How can a small protein grip a site that mixes exposed strand backbone, greasy side chains and acidic groups? Backbone needs hydrogen-bond partners, hydrophobic surface needs a matching shape, and charges are costly to bury. The target is an N-acylglucosamine-6-phosphate 2-epimerase from Bacillota, possibly just one domain, and the binder is a 65-residue minibinder. All structures and outcomes are computed, not measured, with binding predicted by how a model scores the interface.

Target sequence: MYITTTMVEVEALVDVGVDIIALDATSSLRPGGKTLSQFYKEIRQKFPHQKLMADCSTLEEMLIADKLGFDFIGTTLVGYTKQSKHLKIEAHDFEIIKKAVSILRHPIIAEGNISTPEKAKRVMELGVYCIVVGSAITRPQLITKTFADAILENRSE

Starting binder: MELLVKIRSLEQFKKALKHLRELKKQGIPLGVRVIVDKETKGEIPDFKSLKNGDLEIAFDPRRKQ

Co-folded model of the target and the binder:
């Protein structure tokens, strides 16, 4: 929903003491025409010790965030932006993650369709720092549905 | 941290917090990624008082659908 975060939100989160602030680090437009670089520098000037995670949707965006100096580079928005609608994080044995690990200097946080223990193991083997899992481990109804769907799939020819 | 549990509401976060801290104390390398709803931004807890147990918390201040 939000395209970008402003300094108002960042200041509030620092005040309450979160460990990491995740920021939209995509090429999407920002309020007031501020660039990602300008926003990043503003945060670092005011809060030099606050850890920052870049939520990215393309490898190009990940490279830019990595060079700016984000503490963590995330695949969070892959498939969810206009520039990445054609991408799926899990495609071709997580190829985008493999490329990111080979190129980026900062730790990678992998998010997107890591919905089974087997996928989680595979993605960690590729060299990411951390994975993010949501509804696959937090919503019993959805967990139940994945098992039910697998049973019903065996009934199809 | 090697596994971030993604939580989409402050209500879910508050309910899960004790259990996630217990898992962290058992040596599971957990953290939390919280996505803040616009309607609940003013209810963000003071995490400085909540950091007993060394659970790392990442916040996404941007509302996601």
């Amino acid at each position: 929903m939000y395209i970008t975060t402003t300094m108002v939100e960042v200041e509030a989160l620092v005040d309450v003491g979160v460990d990491i602030i995740a920021l939209d680090a995509t090429s999407s437009l920002r309020p007031g025409g501020k660039t990602l670089s300008q926003f990043y520098k503003e945060i670092r000037q005011k809060f030099p010790h606050q850890k920052l995670m870049a939520d990215c949707s393309t490898l190009e965006e990940m490279l830019i965030a990595d060079k700016l100096g984000f503490d963590f580079i995330g695949t969070t928005l892959v498939g969810y932006t206009k520039q990445s609608k054609h991408l799926k994080i899990e495609a071709h044995d997580f190829e985008i993650i493999k490329k990111a690990v080979s190129i980026l200097r900062h730790p990678i946080i992998a998010e997107g369709n890591i919905s089974t223990p087997e996928k989680a193991k595979r993605v960690m083997e590729l060299g990411v720092y951390c994975i993010v899992v949501g509804s696959a481990i937090t919503r019993p109804q959805l967990i139940t549905k994945t098992f039910a769907d697998a049973i019903l799939e065996n009934r199809s020819e | 941290m090697e596994l971030l549990v993604k939580i989409r509401s402050l209500e879910q976060f508050k309910k899960a917090l004790k259990h996630l801290r217990e898992l962290k104390k058992q040596g599971i390398p957990l953290g939390v990624r919280v996505i803040v709803d616009k309607e609940t931004k003013g209810e963000i807890p003071d995490f400085k008082s909540l950091k007993n147990g060394d659970l790392e918390i990442a916040f996404d201040p941007r509302r996601k659908q």

The binder's first strand pairs with target Ile131 and Val133, and its third with target Ile20 and Ala22. Substitutions are always in the binder. Each mutant is compared with the baseline, the best design so far, which stays unless replaced.

What do the loop substitutions Pro45 to Asn and Leu55 to Arg do?

Result: They are expected to hurt. The original residues only graze target Val16 and Asp19, respectively, and the mutant has no reliable modelled placement, so contacts leave the decline unexplained.

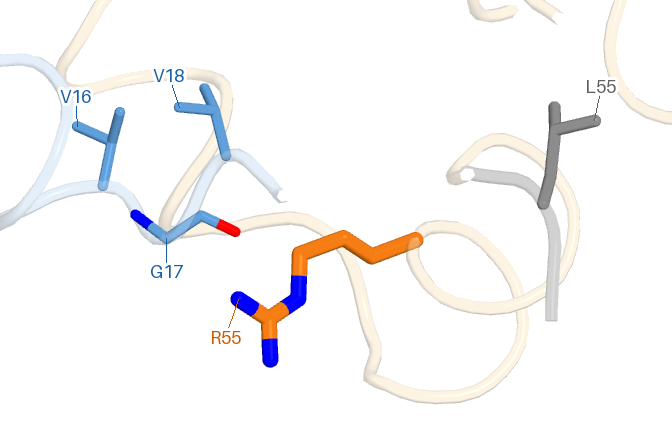
Leu55 to Arg, overlaid on the earlier pose near target Val16, Gly17 and Val18, with the old side chain gray, the new orange and target residues blue. Each close-up shows one of several predicted models, with close polar atoms joined by dashes; only those that persist from model to model count as bonds in the text.

What about Leu4 to Phe and Phe59 to Ala, in the first and third strands?

Result: The mutant scores far below the baseline and cannot be docked with confidence. Leu4 rests against target Cys130 and Val132, and Phe59 against Leu13 and Val18. Crowding the first patch or uncovering the second could be responsible.

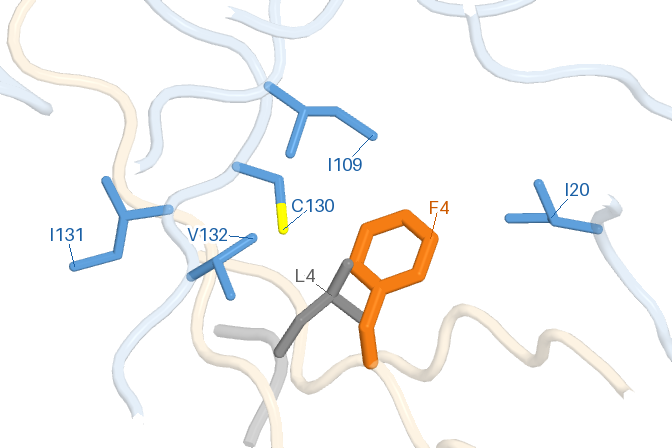
Leu4 to Phe, overlaid on the earlier pose near target Cys130 and Val132.

How do Lys38 to Leu, Phe47 to Glu and Phe59 to His fare?

Result: Predicted binding falls sharply, leaving no dependable pose. Lys38, in the second helix, has no lasting contact, but Phe47 covers target Val16 and Val18 from a loop. Polar replacements for both phenylalanines plausibly suit this greasy surface poorly.

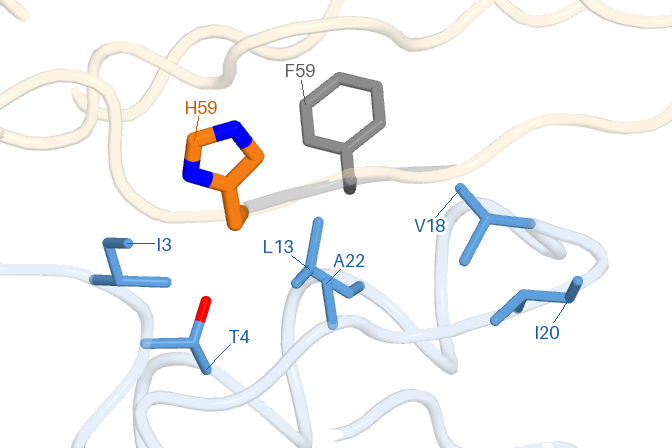
Phe59 to His, near target Leu13, Val18 and Ile20.

What follows from Leu4 to Val with Arg62 to Ile?

Result: This pair scores below the baseline. Val4 keeps leucine's contacts, but Ile62, in the final loop, loses arginine's contact with target Tyr2 and Leu77. Binder Met1 also leaves target Ile20 and Cys130, so thinner packing may explain the decline.

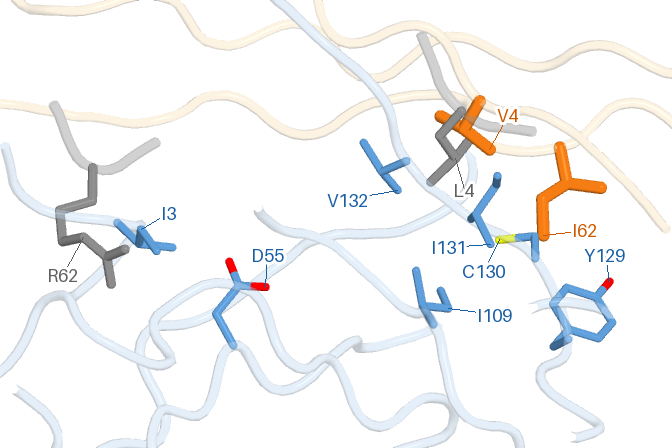
Leu4 to Val and Arg62 to Ile, with target Asp55, Cys130 and Val132.

And Arg62 to Glu with Lys64 to Tyr, both in that loop?

Result: Weaker binding is predicted, with the arrangement uncertain. Lys64 only brushes target Met1. Removing Arg62's packing may matter, as may adding negative charge to a loop near target Asp55.

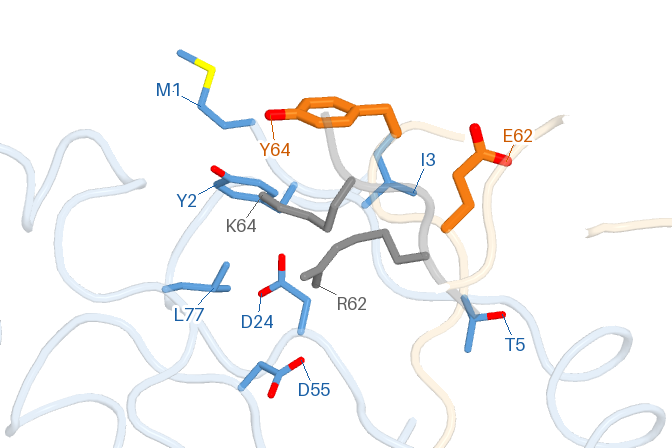
Arg62 to Glu and Lys64 to Tyr, near target Met1, Tyr2 and Leu77.

What happens with Leu4 to Phe, Lys6 to Glu and Phe59 to Tyr?

Result: The trio is expected to hurt badly, and no convincing complex emerges. Lys6, in the first strand, forms a salt bridge with target Glu111 that glutamate cannot make. The two enlarged side chains might also fit poorly.

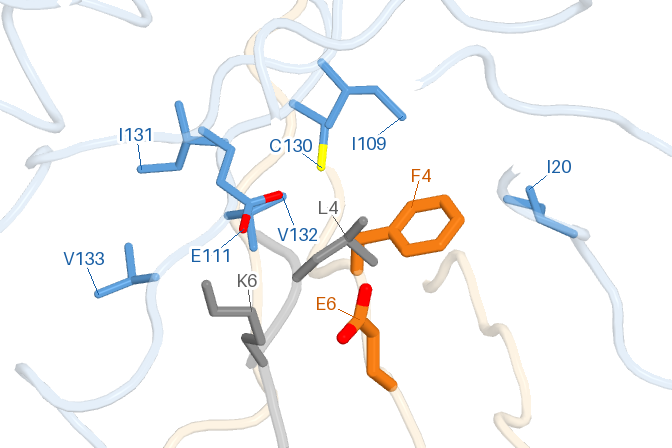
Leu4 to Phe and Lys6 to Glu, overlaid on the earlier pose near target Glu111, Cys130 and Val132.

What happens with Leu4 to Met, Lys6 to Glu and Phe59 to Val?

Result: The trio is expected to help and becomes the baseline. Flexible Met4 keeps leucine's contacts and also reaches target Ile109. Val59, a good strand former, still covers Leu13 and Val18. Glu6 keeps its backbone bond to Val133 but trades the salt bridge for a like charge beside Glu111. The previous mutant also has Glu6, so the difference between them lies at positions 4 and 59.

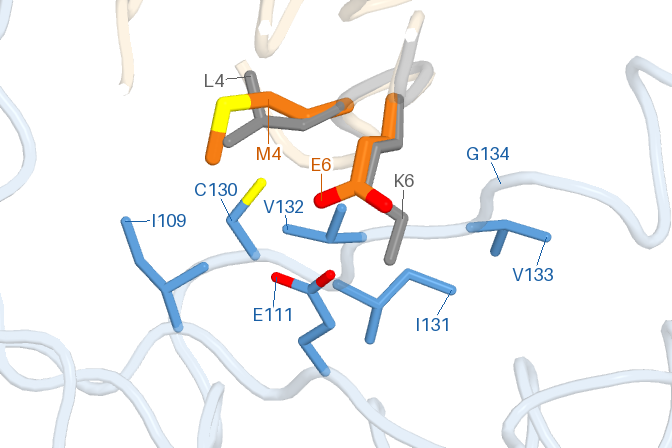
Leu4 to Met and Lys6 to Glu, near target Ile109, Glu111 and Val132.

How does the design respond to Met4 to Tyr and Pro61 to Asn?

Result: It scores well below the baseline. Tyr4 keeps the strand pairing but misses target Ile109. In the final loop, Asn61 hydrogen-bonds to target Thr4 while giving up proline's packing against Thr5 and Leu13. The new bonds apparently do not repay the lost packing.

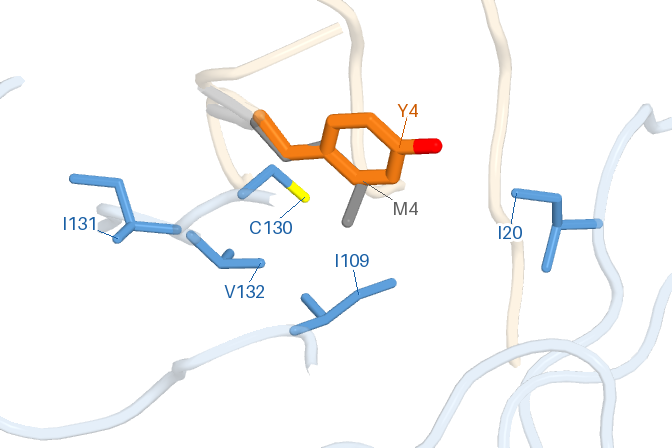
Met4 to Tyr, near target Ile109, Cys130 and Val132.

What do Arg33 to Gln, Ile44 to Val and Phe47 to Trp bring?

Result: A large loss is predicted, without a trustworthy pose. Glutamine cannot make the salt bridges that Arg33, in the second strand, forms with target Asp55 and Glu111. The other substitutions reshape the loop covering Val16, so the cause is unresolved.

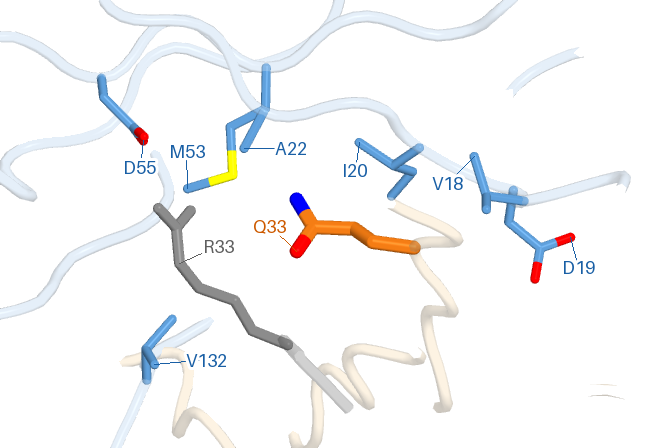
Arg33 to Gln, overlaid on the earlier pose near target Met53 and Asp55.

How about Glu2 to Lys, just before the first strand, with Phe47 to Leu?

Result: The mutant scores above the baseline and replaces it. Lys2 keeps glutamate's contacts with target Met124 and Ile131. Leu47 loses phenylalanine's backbone bond and only skims Leu13 and Val16, while binder Ile44 moves from Val16 onto Ala12 and Leu13. That repacking may contribute, but neither substitution is isolated.

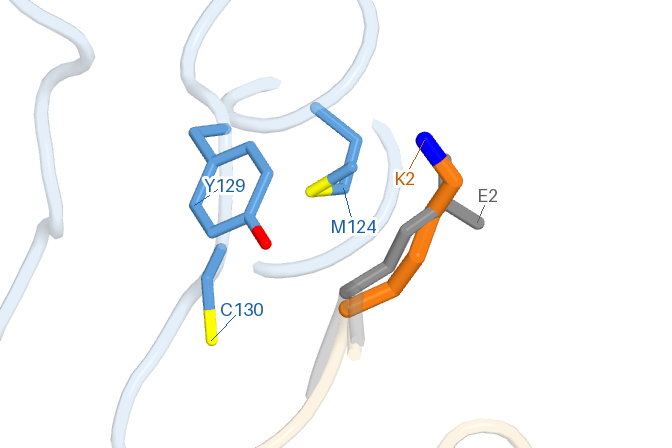
Glu2 to Lys, near target Met124, Tyr129 and Cys130.

What comes of Met1 to Glu, Lys41 to Tyr and Leu47 to Phe?

Result: Together they are expected to hurt. Tyr41 makes new contacts from the second helix to target Val8, Glu9 and Ala12, and Phe47 regains Val16 and Val18. However, the binder's first residue moves from Cys130 to Met124, and Met4 loses Ile109, which may outweigh those gains.

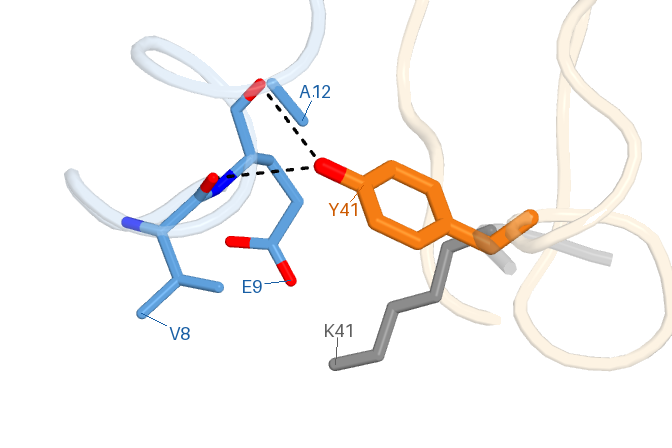
Lys41 to Tyr, near target Val8, Glu9 and Ala12.

Where do Glu6 to Leu, Glu56 to His and Val59 to Met lead?

Result: They score below the baseline. Leu6 removes the like charge beside target Glu111 and touches Gly134, while Met59 keeps valine's partners. His56, in a loop, loosens the contact with Asp19. This and the loss of packing by binder Met4 and Ile44 may offset any electrostatic relief.

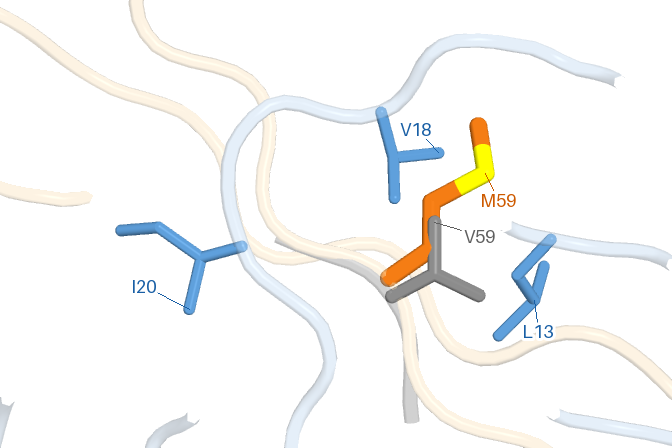
Val59 to Met, near target Leu13, Val18 and Ile20.

What is the effect of Lys2 to Ile and Arg63 to Val?

Result: Much weaker binding is predicted, and the binder shifts position. Ile2 loses the packing against target Met124 and the backbone bond to Ile131, merely brushing Ile20. Val63 loses a faint touch on target Met1. Disturbed pairing at the first strand's entrance is a plausible cause.

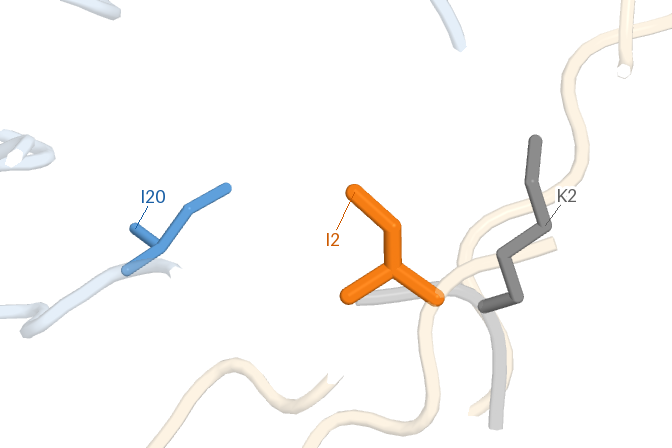
Lys2 to Ile near target Ile20, with the old binder overlaid on the new pose.

What about Met1 to Lys, Glu6 to Asp and Pro45 to Ile?

Result: This mutant lands far below the baseline, its placement uncertain. Lysine puts a charge where binder Met1 touches target Cys130, and aspartate generally suits strands less than glutamate. Either could matter, as could losing the loop's rigid proline.

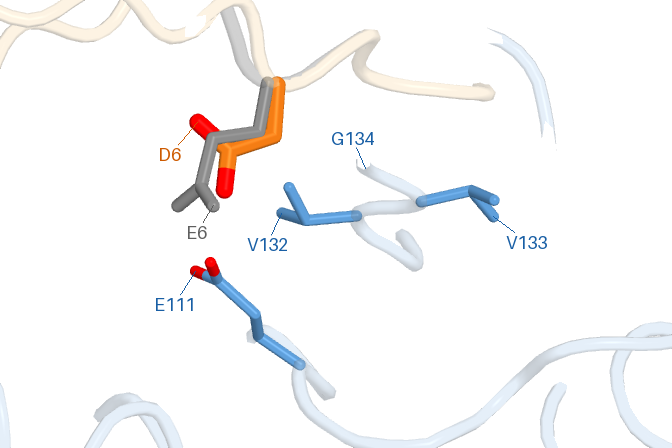
Glu6 to Asp, near target Glu111, Val132 and Val133.

How do Met4 to Leu, Arg63 to Gly and Gln65 to Ile compare?

Result: They are expected to hurt greatly, and no reliable complex forms in the model. Leucine may forfeit the reach to target Ile109, yet it pairs normally in the starting design. The tail substitutions, both at residues touching target Met1, may therefore share responsibility.

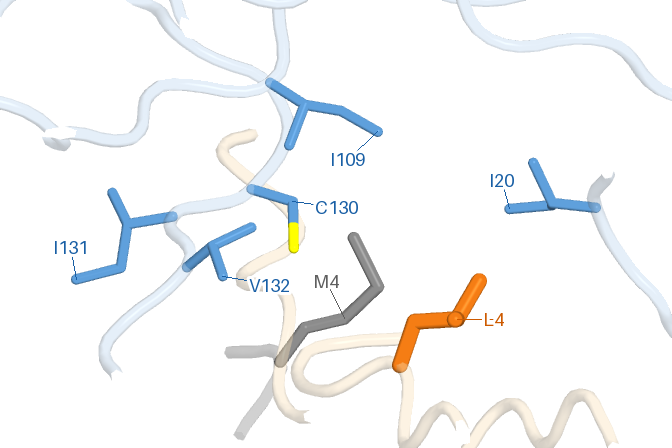
Met4 to Leu, overlaid on the earlier pose near target Ile109, Cys130 and Val132.

What do Thr40 to Asn and Lys41 to Ile do in the second helix?

Result: The pair is expected to help and is carried forward. Neither original residue holds a steady contact, nor does Asn40, but Ile41 settles against target Glu9, Ala12 and Leu13. Binder Ile44 returns to Val16, where Leu47 gains a backbone bond, although Met4 loses Ile109. Fuller hydrophobic cover of the target helix is the likely explanation.

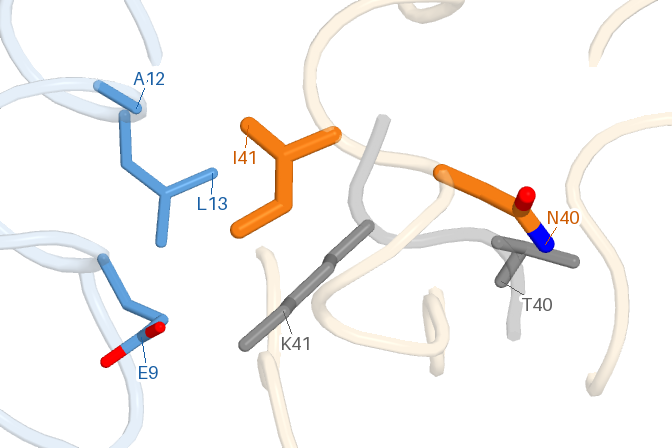
Lys41 to Ile and Thr40 to Asn, with target Glu9, Ala12 and Leu13.

What follows from Met1 to Leu and Arg33 to Met?

Result: The mutant scores about level with the baseline, which stays. Leu1 keeps methionine's contacts with target Tyr129 and Cys130. Met33 exchanges the salt bridges to Asp55 and Glu111 for packing against Ala22 and Met53, suggesting that hydrophobic contact can stand in for charge pairing here.

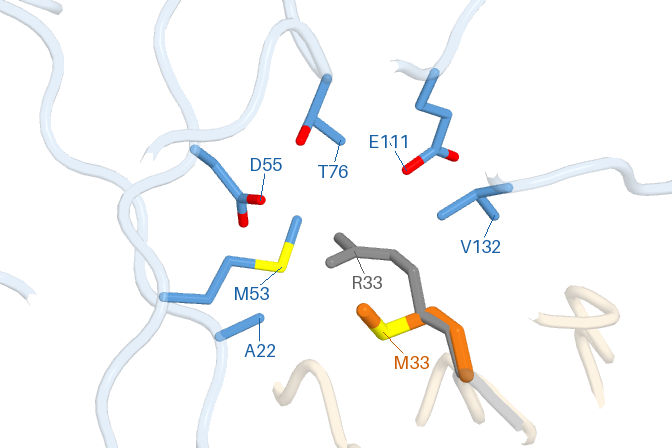
Arg33 to Met, near target Ala22, Met53, Asp55 and Glu111.

How do Met4 to Trp and Ile41 to Asp fare?

Result: Predicted binding drops steeply. Trp4 adds contacts with target Ile20, Met53 and Ile109, but binder Met1 leaves Tyr129 and Cys130. Asp41 abandons the target helix, perhaps repelled by Glu9. Tryptophan's wider reach does not rescue the pair, and its bulk may itself be disruptive.

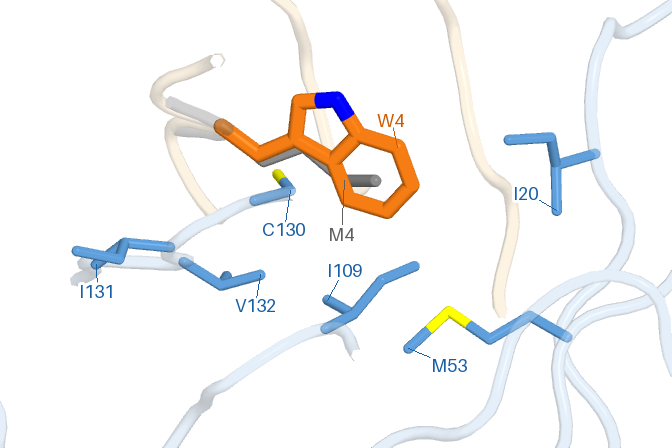
Met4 to Trp, near target Ile20, Met53, Ile109 and Val132.

The best design carries Glu2 to Lys, Leu4 to Met, Lys6 to Glu, Thr40 to Asn, Lys41 to Ile, Phe47 to Leu and Phe59 to Val. It scores far above the start, with a confidently predicted interface.

Final binder: MKLMVEIRSLEQFKKALKHLRELKKQGIPLGVRVIVDKENIGEIPDLKSLKNGDLEIAVDPRRKQ

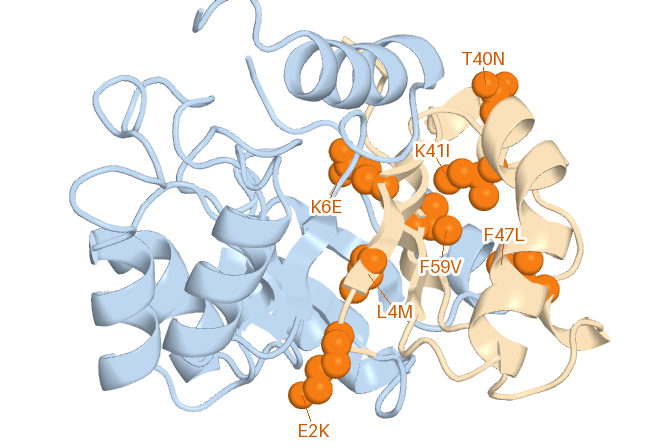
The whole final complex, with the target pale blue, the binder pale orange and side chains that differ from the start as orange spheres.

What does this target want? The predictions favor backbone pairing on two fronts: binder positions 2, 4 and 6 with target Ile131 and Val133, and positions 57 and 59 with Asp19, Ile20 and Ala22. Around these they favor moderately sized hydrophobic side chains: Met4 against target Cys130 and Val132, Val59 against Leu13 and Val18, and Ile41, Ile44, Leu47 and Pro61 along the helix from Glu9 to Val16. Methionine or leucine appears to suit position 1. Position 33 seems to accept arginine for the acidic pair or methionine for nearby packing, and position 6 tolerates glutamate despite target Glu111.

Substitutions always come in groups, so the warnings are inferences. The predictions disfavor aromatic rings at position 4, charges at position 1, acids at 41 or 47, alanine or polar rings at 59, and replacing Pro61 or Arg62.